# Fitting a nanobody to a DUF736 protein

A glutamine on one strand of the target, a DUF736 domain-containing protein from Caulobacter, hydrogen-bonds with the backbone of the starting nanobody's first binding loop, CDR1. The other binding loops, CDR2 and CDR3, cover nearby strands and a partly acidic loop. All structures and binding outcomes here come from evaluating computer-built interfaces, not from measurement.

Target sequence: MTTIGAFTQDGEAYVGQLSTLSQEASLRLVPAQKSGERQPDYRLLKMLGEGAGYLDCGAGWKVDDDSSGALVNVKIDDPAWAAPIHARLMRGEDHVLPLVWIRRADPPASPPTSG

Starting nanobody: QVQLVESGGGPVEAGGSLRLSCAASGRTFRIFAVAWFRQAPGKEREFLSVLFWGSGITSIADSVKGRFTMSRDPAKITVYLQMNGLKPEDTAVYYCAAMGFRDYKSLSNPGSYADWGQGTQVTVSS

Predicted starting complex, target first:
């Protein structure tokens, strides 16, 4: 499990940052209006700066059973990526809610071949 | 890197008020939180308050709760510390400091803050 960001709660929204070795972004998880079955609870927005607007970059789903400490399952995506990043917004201390990426084990991973 | 410049310090009579400002520039998109600390001569830096930049939510140290409040102006990329009911024991150099979340240890730990202002002197006479 790797912490890739941090948020604070702002009313019904969460506001924070993503920071990995290669990426930094100001992010917002804002409530979404559900209009259909299995619609996300949140839109994930990348903020582009003061007065510059935002880009939709993912979504979030509330965790109903928070026994693990998770509050929101977060999907982050970019058209340039081969696959989205899946992370969890976790309950934390001092108003700081970590965004945690959990690498899934790869049971069918091909054994390395020469070459 | 974030550059921070404090202003608004100076002499004030006991019971008086001051508003300190901390203007940020540079790579301000990296700011997760901004805090105020103070340091009296011969003492350790004391945590006073923190503001989470994105939300504007603040947390105030118990020692100054009810007298000090923190706020921001996002258009000016500036935070403020409003200090009321000042006492001679509030005499200190006041610093603002900025933190990205990667440096986080705790809100009150000066080591959590990578960027610091030069400080502004507040002197409260009795």

Numbering is sequential along each chain, not by an antibody scheme. Residues belong to the nanobody unless marked as the target's.

## Trial 1: p.Ile31Glu/p.Phe52Leu/p.Ser55Ala/p.Phe101His

Is binding better after these edits to the starting design, or not?

Prediction: Not. It is far worse.

At the start, the Ile31 backbone hydrogen-bonds to target Gln17, and Ser55 to target Thr8. Phe52 rests against target Thr8, His95 and Val96, while Phe101 covers target Ile4, Gly5, Ala6 and Ser19. The variant has no reliable pose. Lost aromatic packing may contribute, but no single edit can be blamed.

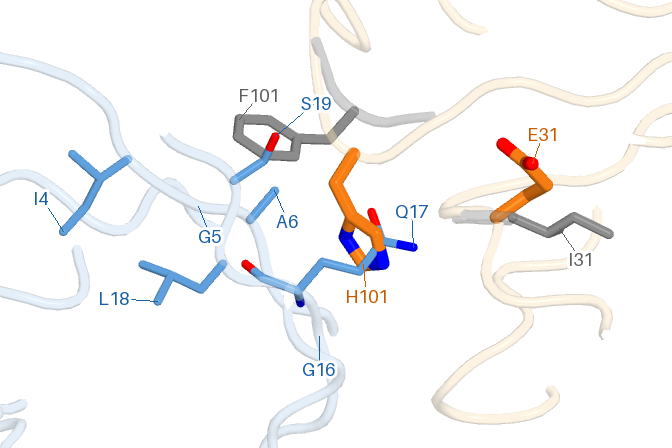
p.Phe101His/p.Ile31Glu overlaid on the earlier pose, with old side chains gray, new ones orange, and target residues, including Ala6, Gln17 and Ser19, blue. Throughout, dashed lines are the polar contacts of just the one model drawn; the text counts only contacts that most of the models share.

## Trial 2: p.Phe29Asp/p.Phe52Tyr/p.Gly100Asp/p.Arg102Lys

Claim: this variant and the running best bind about equally. True or false?

Prediction: False; the variant binds far worse.

Before the edits, the Phe29 backbone bonds to target Gln17, which Gly100 grazes, and Arg102 bonds to the backbone of target Ser19. The variant cannot be placed with confidence. Its new carboxylates and the hydroxyl at 52 may be costly to bury.

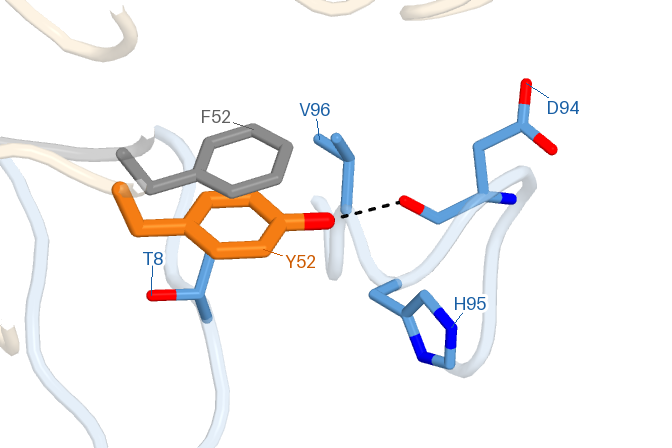
p.Phe52Tyr beside target Thr8, His95 and Val96.

## Trial 3: p.Tyr104Phe

Would the p.Tyr104Phe variant bind less well than the running best?

Prediction: Yes, less well.

Tyr104 in CDR3 leans on target Val96 and hydrogen-bonds to target Asp94. Phenylalanine keeps the ring but lacks the hydroxyl, suggesting that the bond helps in this setting, although the variant's pose is uncertain.

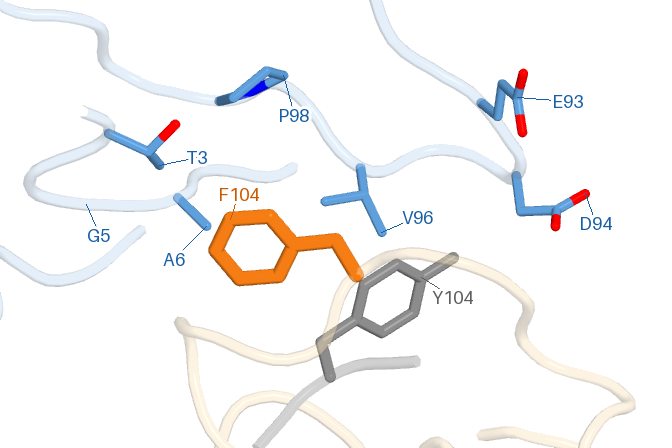
p.Tyr104Phe near target Glu93, Asp94 and Val96.

## Trial 4: p.Ser55Asp

What does p.Ser55Asp do to complex formation?

Prediction: Complex formation is strongly disfavoured.

Ser55 in CDR2 bonds to target Thr8 and lies against target Asp10. No dependable pose emerges for the variant, but repulsion between neighbouring aspartates is a plausible cause.

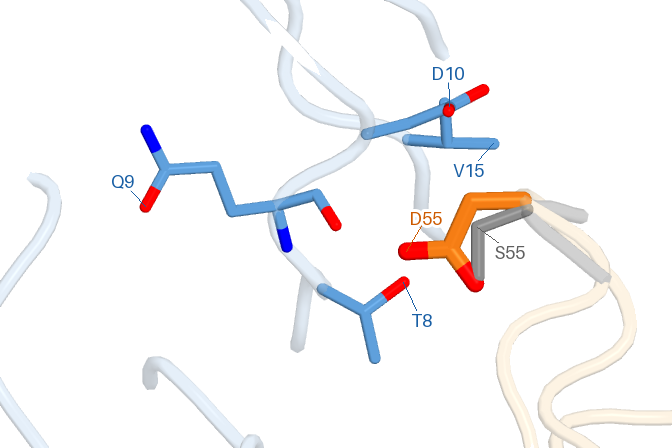
p.Ser55Asp overlaid on the earlier pose, with target Thr8 and Asp10.

## Trial 5: p.Phe52Asn/p.Ile57Ser/p.Tyr104Ile

If this variant were made, would it lose grip on the target?

Prediction: Yes, its grip would loosen greatly.

Phe52 and Tyr104 both press on target Val96, whereas Ile57 only brushes target Gln9. Removing both rings probably uncovers the valine, and isoleucine cannot replace the bond to target Asp94. The new contacts are unresolved, and the starting design remains the running best.

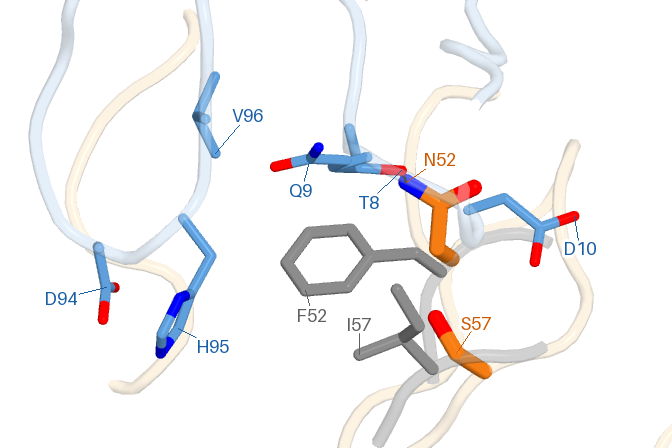
p.Phe52Asn/p.Ile57Ser with target Thr8, Gln9 and Val96.

## Trial 6: p.Ile57His/p.Phe101Trp/p.Tyr104Phe

Is binding better after these edits, or not?

Prediction: Better, yes.

His57 meets target Asp10 with a hydrogen bond that isoleucine's side chain cannot make. Trp101 keeps the phenylalanine's contacts, and its larger ring system also reaches target Thr3 and Gln17. Phe104 gives up its hydrogen bond but nestles against target Glu93, Asp94 and Val96.

Elsewhere, Phe29 gains contact with target Glu24, and the Leu107 backbone bonds to target Asp94. Phe29 and Arg30 lose backbone bonds to target Gln17, and Phe52 leaves target His95. Since p.Tyr104Phe alone hurts, the gain probably involves one or both of the other edits. All three carry forward.

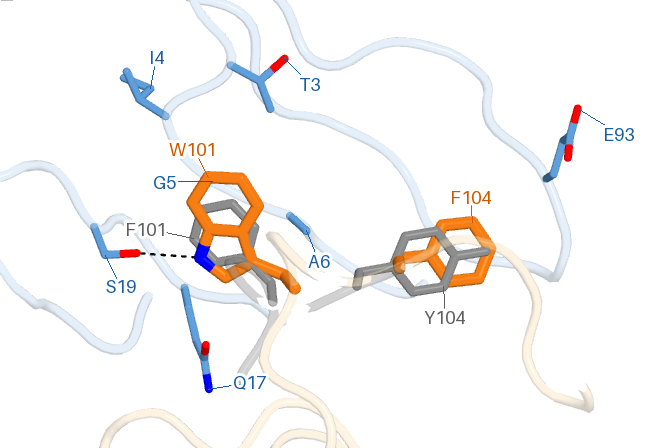
p.Phe101Trp/p.Tyr104Phe with target Thr3, Gln17, Ser19 and Glu93.

## Trial 7: p.Phe32Tyr

Claim: the p.Phe32Tyr variant and the running best bind about equally. True or false?

Prediction: False; the variant binds far worse.

Phe32 in CDR1 sits among target Ala6, Phe7, Thr8, Gln17 and Val96. The variant finds no convincing pose, which suggests that this snug site lacks either room or a bonding partner for a hydroxyl.

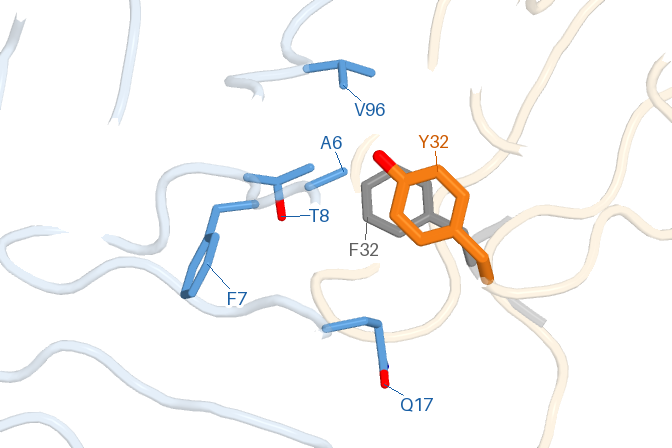
p.Phe32Tyr among target Ala6, Phe7, Thr8, Gln17 and Val96.

## Trial 8: p.Phe52Met/p.Gly54Asp/p.Phe104Gly

Would this variant bind less well than the running best?

Prediction: Yes, far less well.

The edits remove the Phe52 ring from target Thr8 and the Phe104 ring from target Glu93, Asp94 and Val96. They also add charge where Gly54 skims target Val15 and Arg28. Any of these could hurt, and the modelled pose is too doubtful to say which.

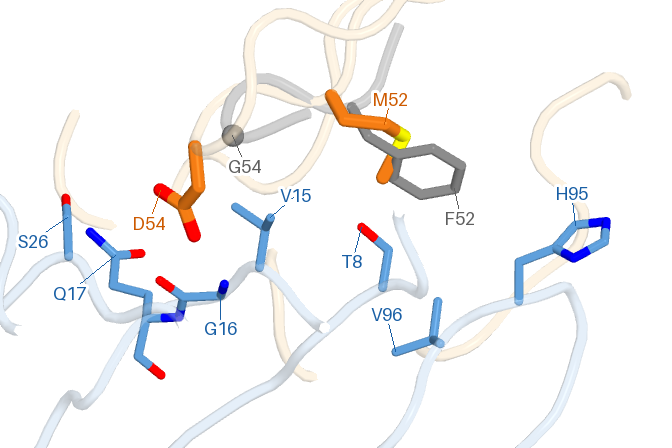
p.Gly54Asp/p.Phe52Met near target Thr8, Val15 and Val96.

## Trial 9: p.Phe29Tyr/p.Ser55Thr/p.Arg102His/p.Leu107Ser

What do these edits do to complex formation?

Prediction: Complex formation is strongly disfavoured.

His102 makes no lasting contact, forfeiting arginine's bond to the backbone of target Ser19. Tyr29 only grazes target Glu24, where Phe29 rests. Thr55 adds target Thr8 and Val15 to serine's contact with target Asp10, and Ser107 keeps leucine's contacts with target Asp94. The losses at 29 and 102 are plausible causes, though neither is isolated.

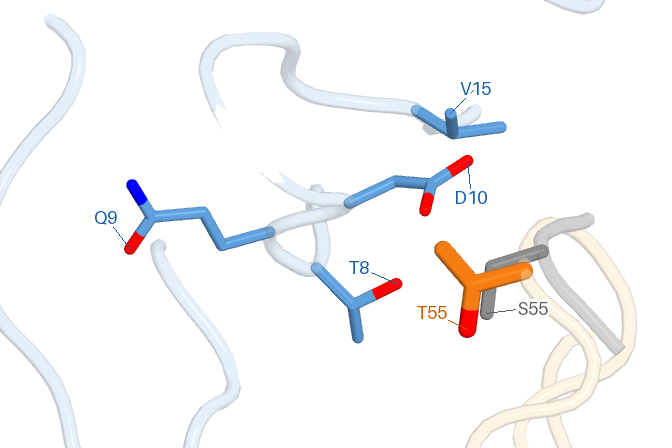
p.Ser55Thr beside target Thr8, Asp10 and Val15.

## Trial 10: p.Gly54Leu

If the p.Gly54Leu variant were made, would it lose grip on the target?

Prediction: No, its grip would tighten.

Gly54 in CDR2 has no side chain and hardly reaches the target. Leucine settles onto target Val15, Gly16 and Ser26, probably burying strand surface that glycine leaves open to water. The edit joins the running best.

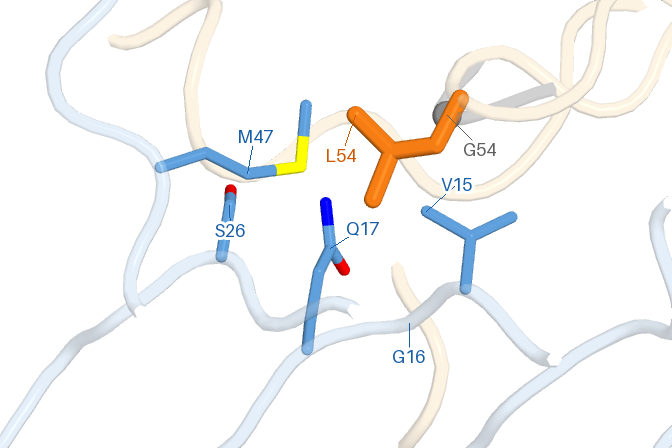
p.Gly54Leu with target Val15, Gly16 and Ser26.

## Trial 11: p.Phe52Tyr/p.Leu54Arg/p.Ser55Thr/p.Arg102Leu

Is binding better after these edits, or not?

Prediction: Not. It is far worse.

Arg54 brings charge to leucine's place by target Val15, Tyr52 adds a hydroxyl near target Thr8 and Val96, and Thr55 adds bulk beside target Asp10. The Leu102 side chain cannot hydrogen-bond to target Ser19. Without a trustworthy pose, these remain possible explanations.

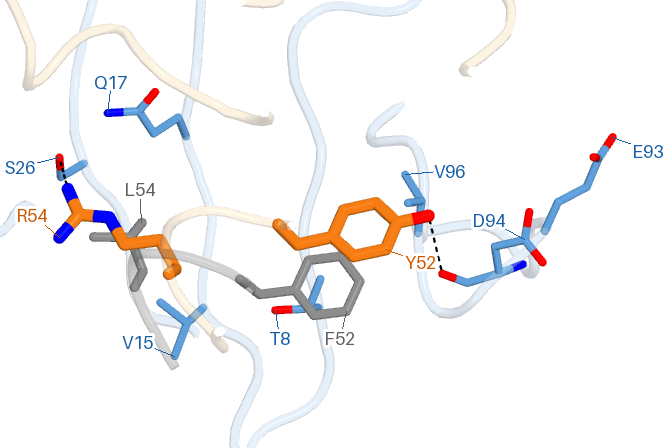
p.Leu54Arg/p.Phe52Tyr near target Thr8, Val15 and Val96.

## Trial 12: p.Trp101Tyr

Claim: the p.Trp101Tyr variant and the running best bind about equally. True or false?

Prediction: False; the variant binds worse.

Trp101 spans target Thr3 through Ala6, plus Gln17 and Ser19. The smaller tyrosine covers only target Ala6, Gly16 and Gln17. Other losses include the Ile31 backbone bond to target Gln17 and Phe104's contact with target Asp94. New bonds from His57 to the target Gln9 backbone and from Ser59 to target Asp94 apparently do not compensate.

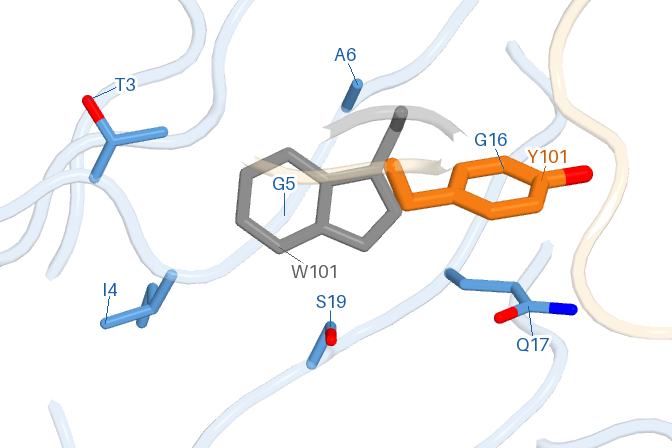
p.Trp101Tyr with target Thr3 through Ala6, Gly16 and Gln17.

## Trial 13: p.Ser59Phe/p.Lys105Arg/p.Ser106Gly/p.Leu107Thr

Would this variant bind less well than the running best?

Prediction: No, it would bind better.

Ser59 in CDR2 has no stable partner, whereas Phe59 lays its ring against target His95. In CDR3, position 105 still makes no lasting contact, 106 still grazes target Asp94, and Thr107 preserves leucine's packing and backbone bond there. Framework Pro74 loses contact with target Glu50. The new ring contact is an appealing explanation, but it is not tested alone. All four edits carry forward.

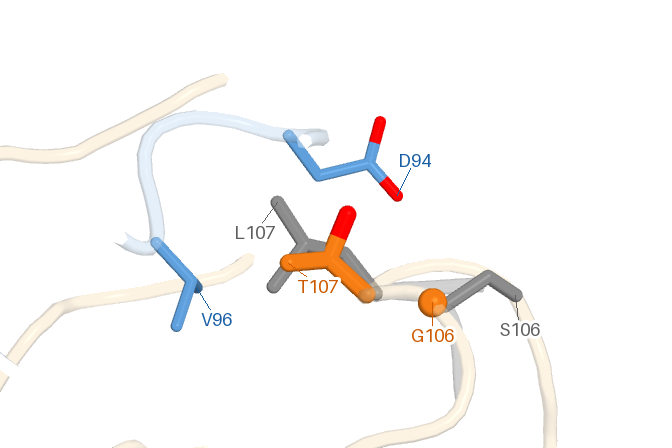
p.Leu107Thr/p.Ser106Gly beside target Asp94 and Val96.

## Trial 14: p.Ile31Leu/p.Leu54Ile/p.Ser55Thr

What do these edits do to complex formation?

Prediction: Complex formation is disfavoured.

Leu31 keeps the backbone bond to target Gln17. Ile54 retains leucine's contacts and adds target Thr8 and Gln17, while Thr55 adds target Thr8 and Val15. Phe32, however, loses target Thr8. The newly beta-branched side chains may crowd it, but the contacts do not clearly explain the result.

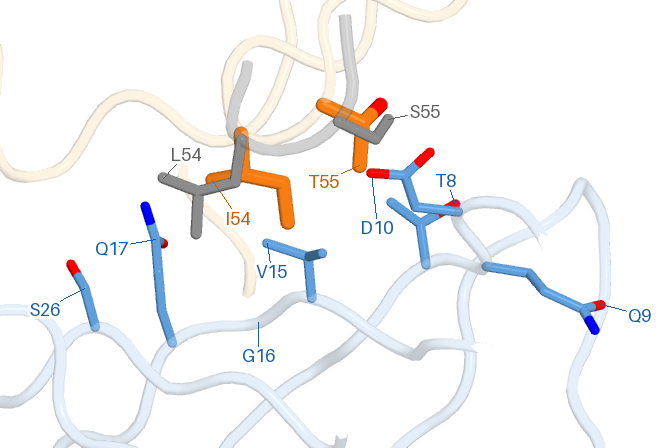
p.Leu54Ile/p.Ser55Thr with target Thr8, Asp10, Val15 and Gln17.

## Trial 15: p.Ile31Leu/p.Phe32Leu/p.Phe52Trp

If this variant were made, would it lose grip on the target?

Prediction: Yes, its grip would loosen greatly.

Ile31 bonds to target Gln17 through its backbone, while Phe32 and Phe52 share target Thr8 and Val96. Shrinking one of this pair and enlarging the other may spoil their joint fit, though the variant's placement is too uncertain to confirm it.

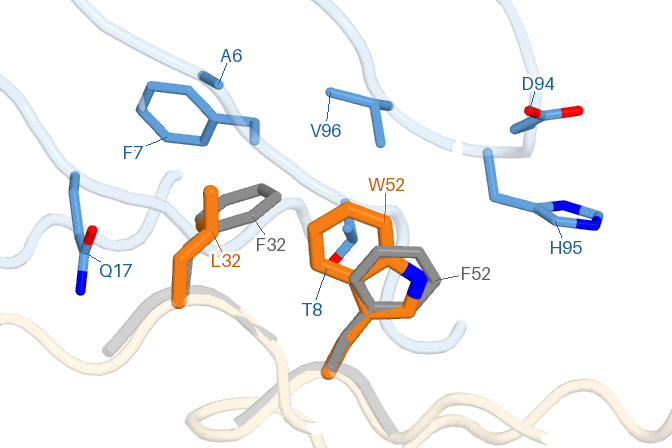
p.Phe32Leu/p.Phe52Trp overlaid on the earlier pose, with target Ala6, Thr8, His95 and Val96.

## Trial 16: p.Trp101Arg

Is binding better after p.Trp101Arg, or not?

Prediction: Not. It is far worse.

Arg101 forms a salt bridge with target Glu24 and still touches target Ser19. It loses tryptophan's hydrogen bond to that serine and its cover of target Thr3 through Ala6 and Gln17. Phe104 also parts from target Asp94. A charge pair seems a poor substitute for broad aromatic packing here.

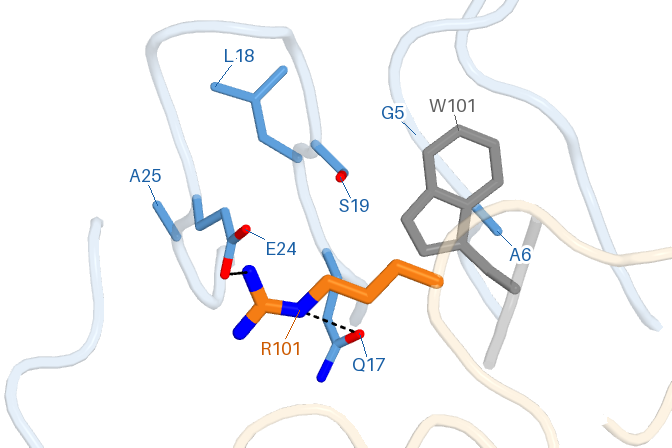
p.Trp101Arg near target Ala6, Gln17, Ser19 and Glu24.

## What this target wants from a binder

The overall best is the trial 13 design, which accumulates the edits of trials 6, 10 and 13 and is predicted to bind far better than the start, with a confidently modelled interface.

Final nanobody: QVQLVESGGGPVEAGGSLRLSCAASGRTFRIFAVAWFRQAPGKEREFLSVLFWLSGHTFIADSVKGRFTMSRDPAKITVYLQMNGLKPEDTAVYYCAAMGWRDFRGTSNPGSYADWGQGTQVTVSS

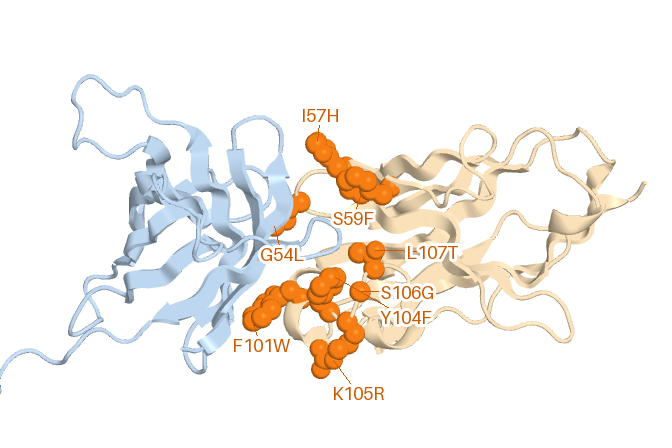
The final complex, target pale blue and nanobody pale orange, with side chains that differ from the start as orange spheres.

The predictions favour an aromatic centre: a broad tryptophan at 101 across the target's strands, with phenylalanines at 32, 52 and 104 around target Val96. Beside it, they favour leucine at 54 against target Val15. Histidine at 57 by target Asp10 and phenylalanine at 59 by target His95 are supported only within groups of edits, as is Phe104.

The favoured design also keeps a small, neutral serine at 55 and an arginine at 102 that reaches the target Ser19 backbone. Its own backbone bonds to target Gln17 from positions 29 and 31, and to target Asp94 from 107.

The predictions argue against aspartate at 55, tyrosine at 32, and tyrosine or arginine at 101. Every variant replacing Phe52 or Arg102 also fares far worse, though always alongside other edits. Added contacts that come at the expense of the aromatic centre are not expected to pay.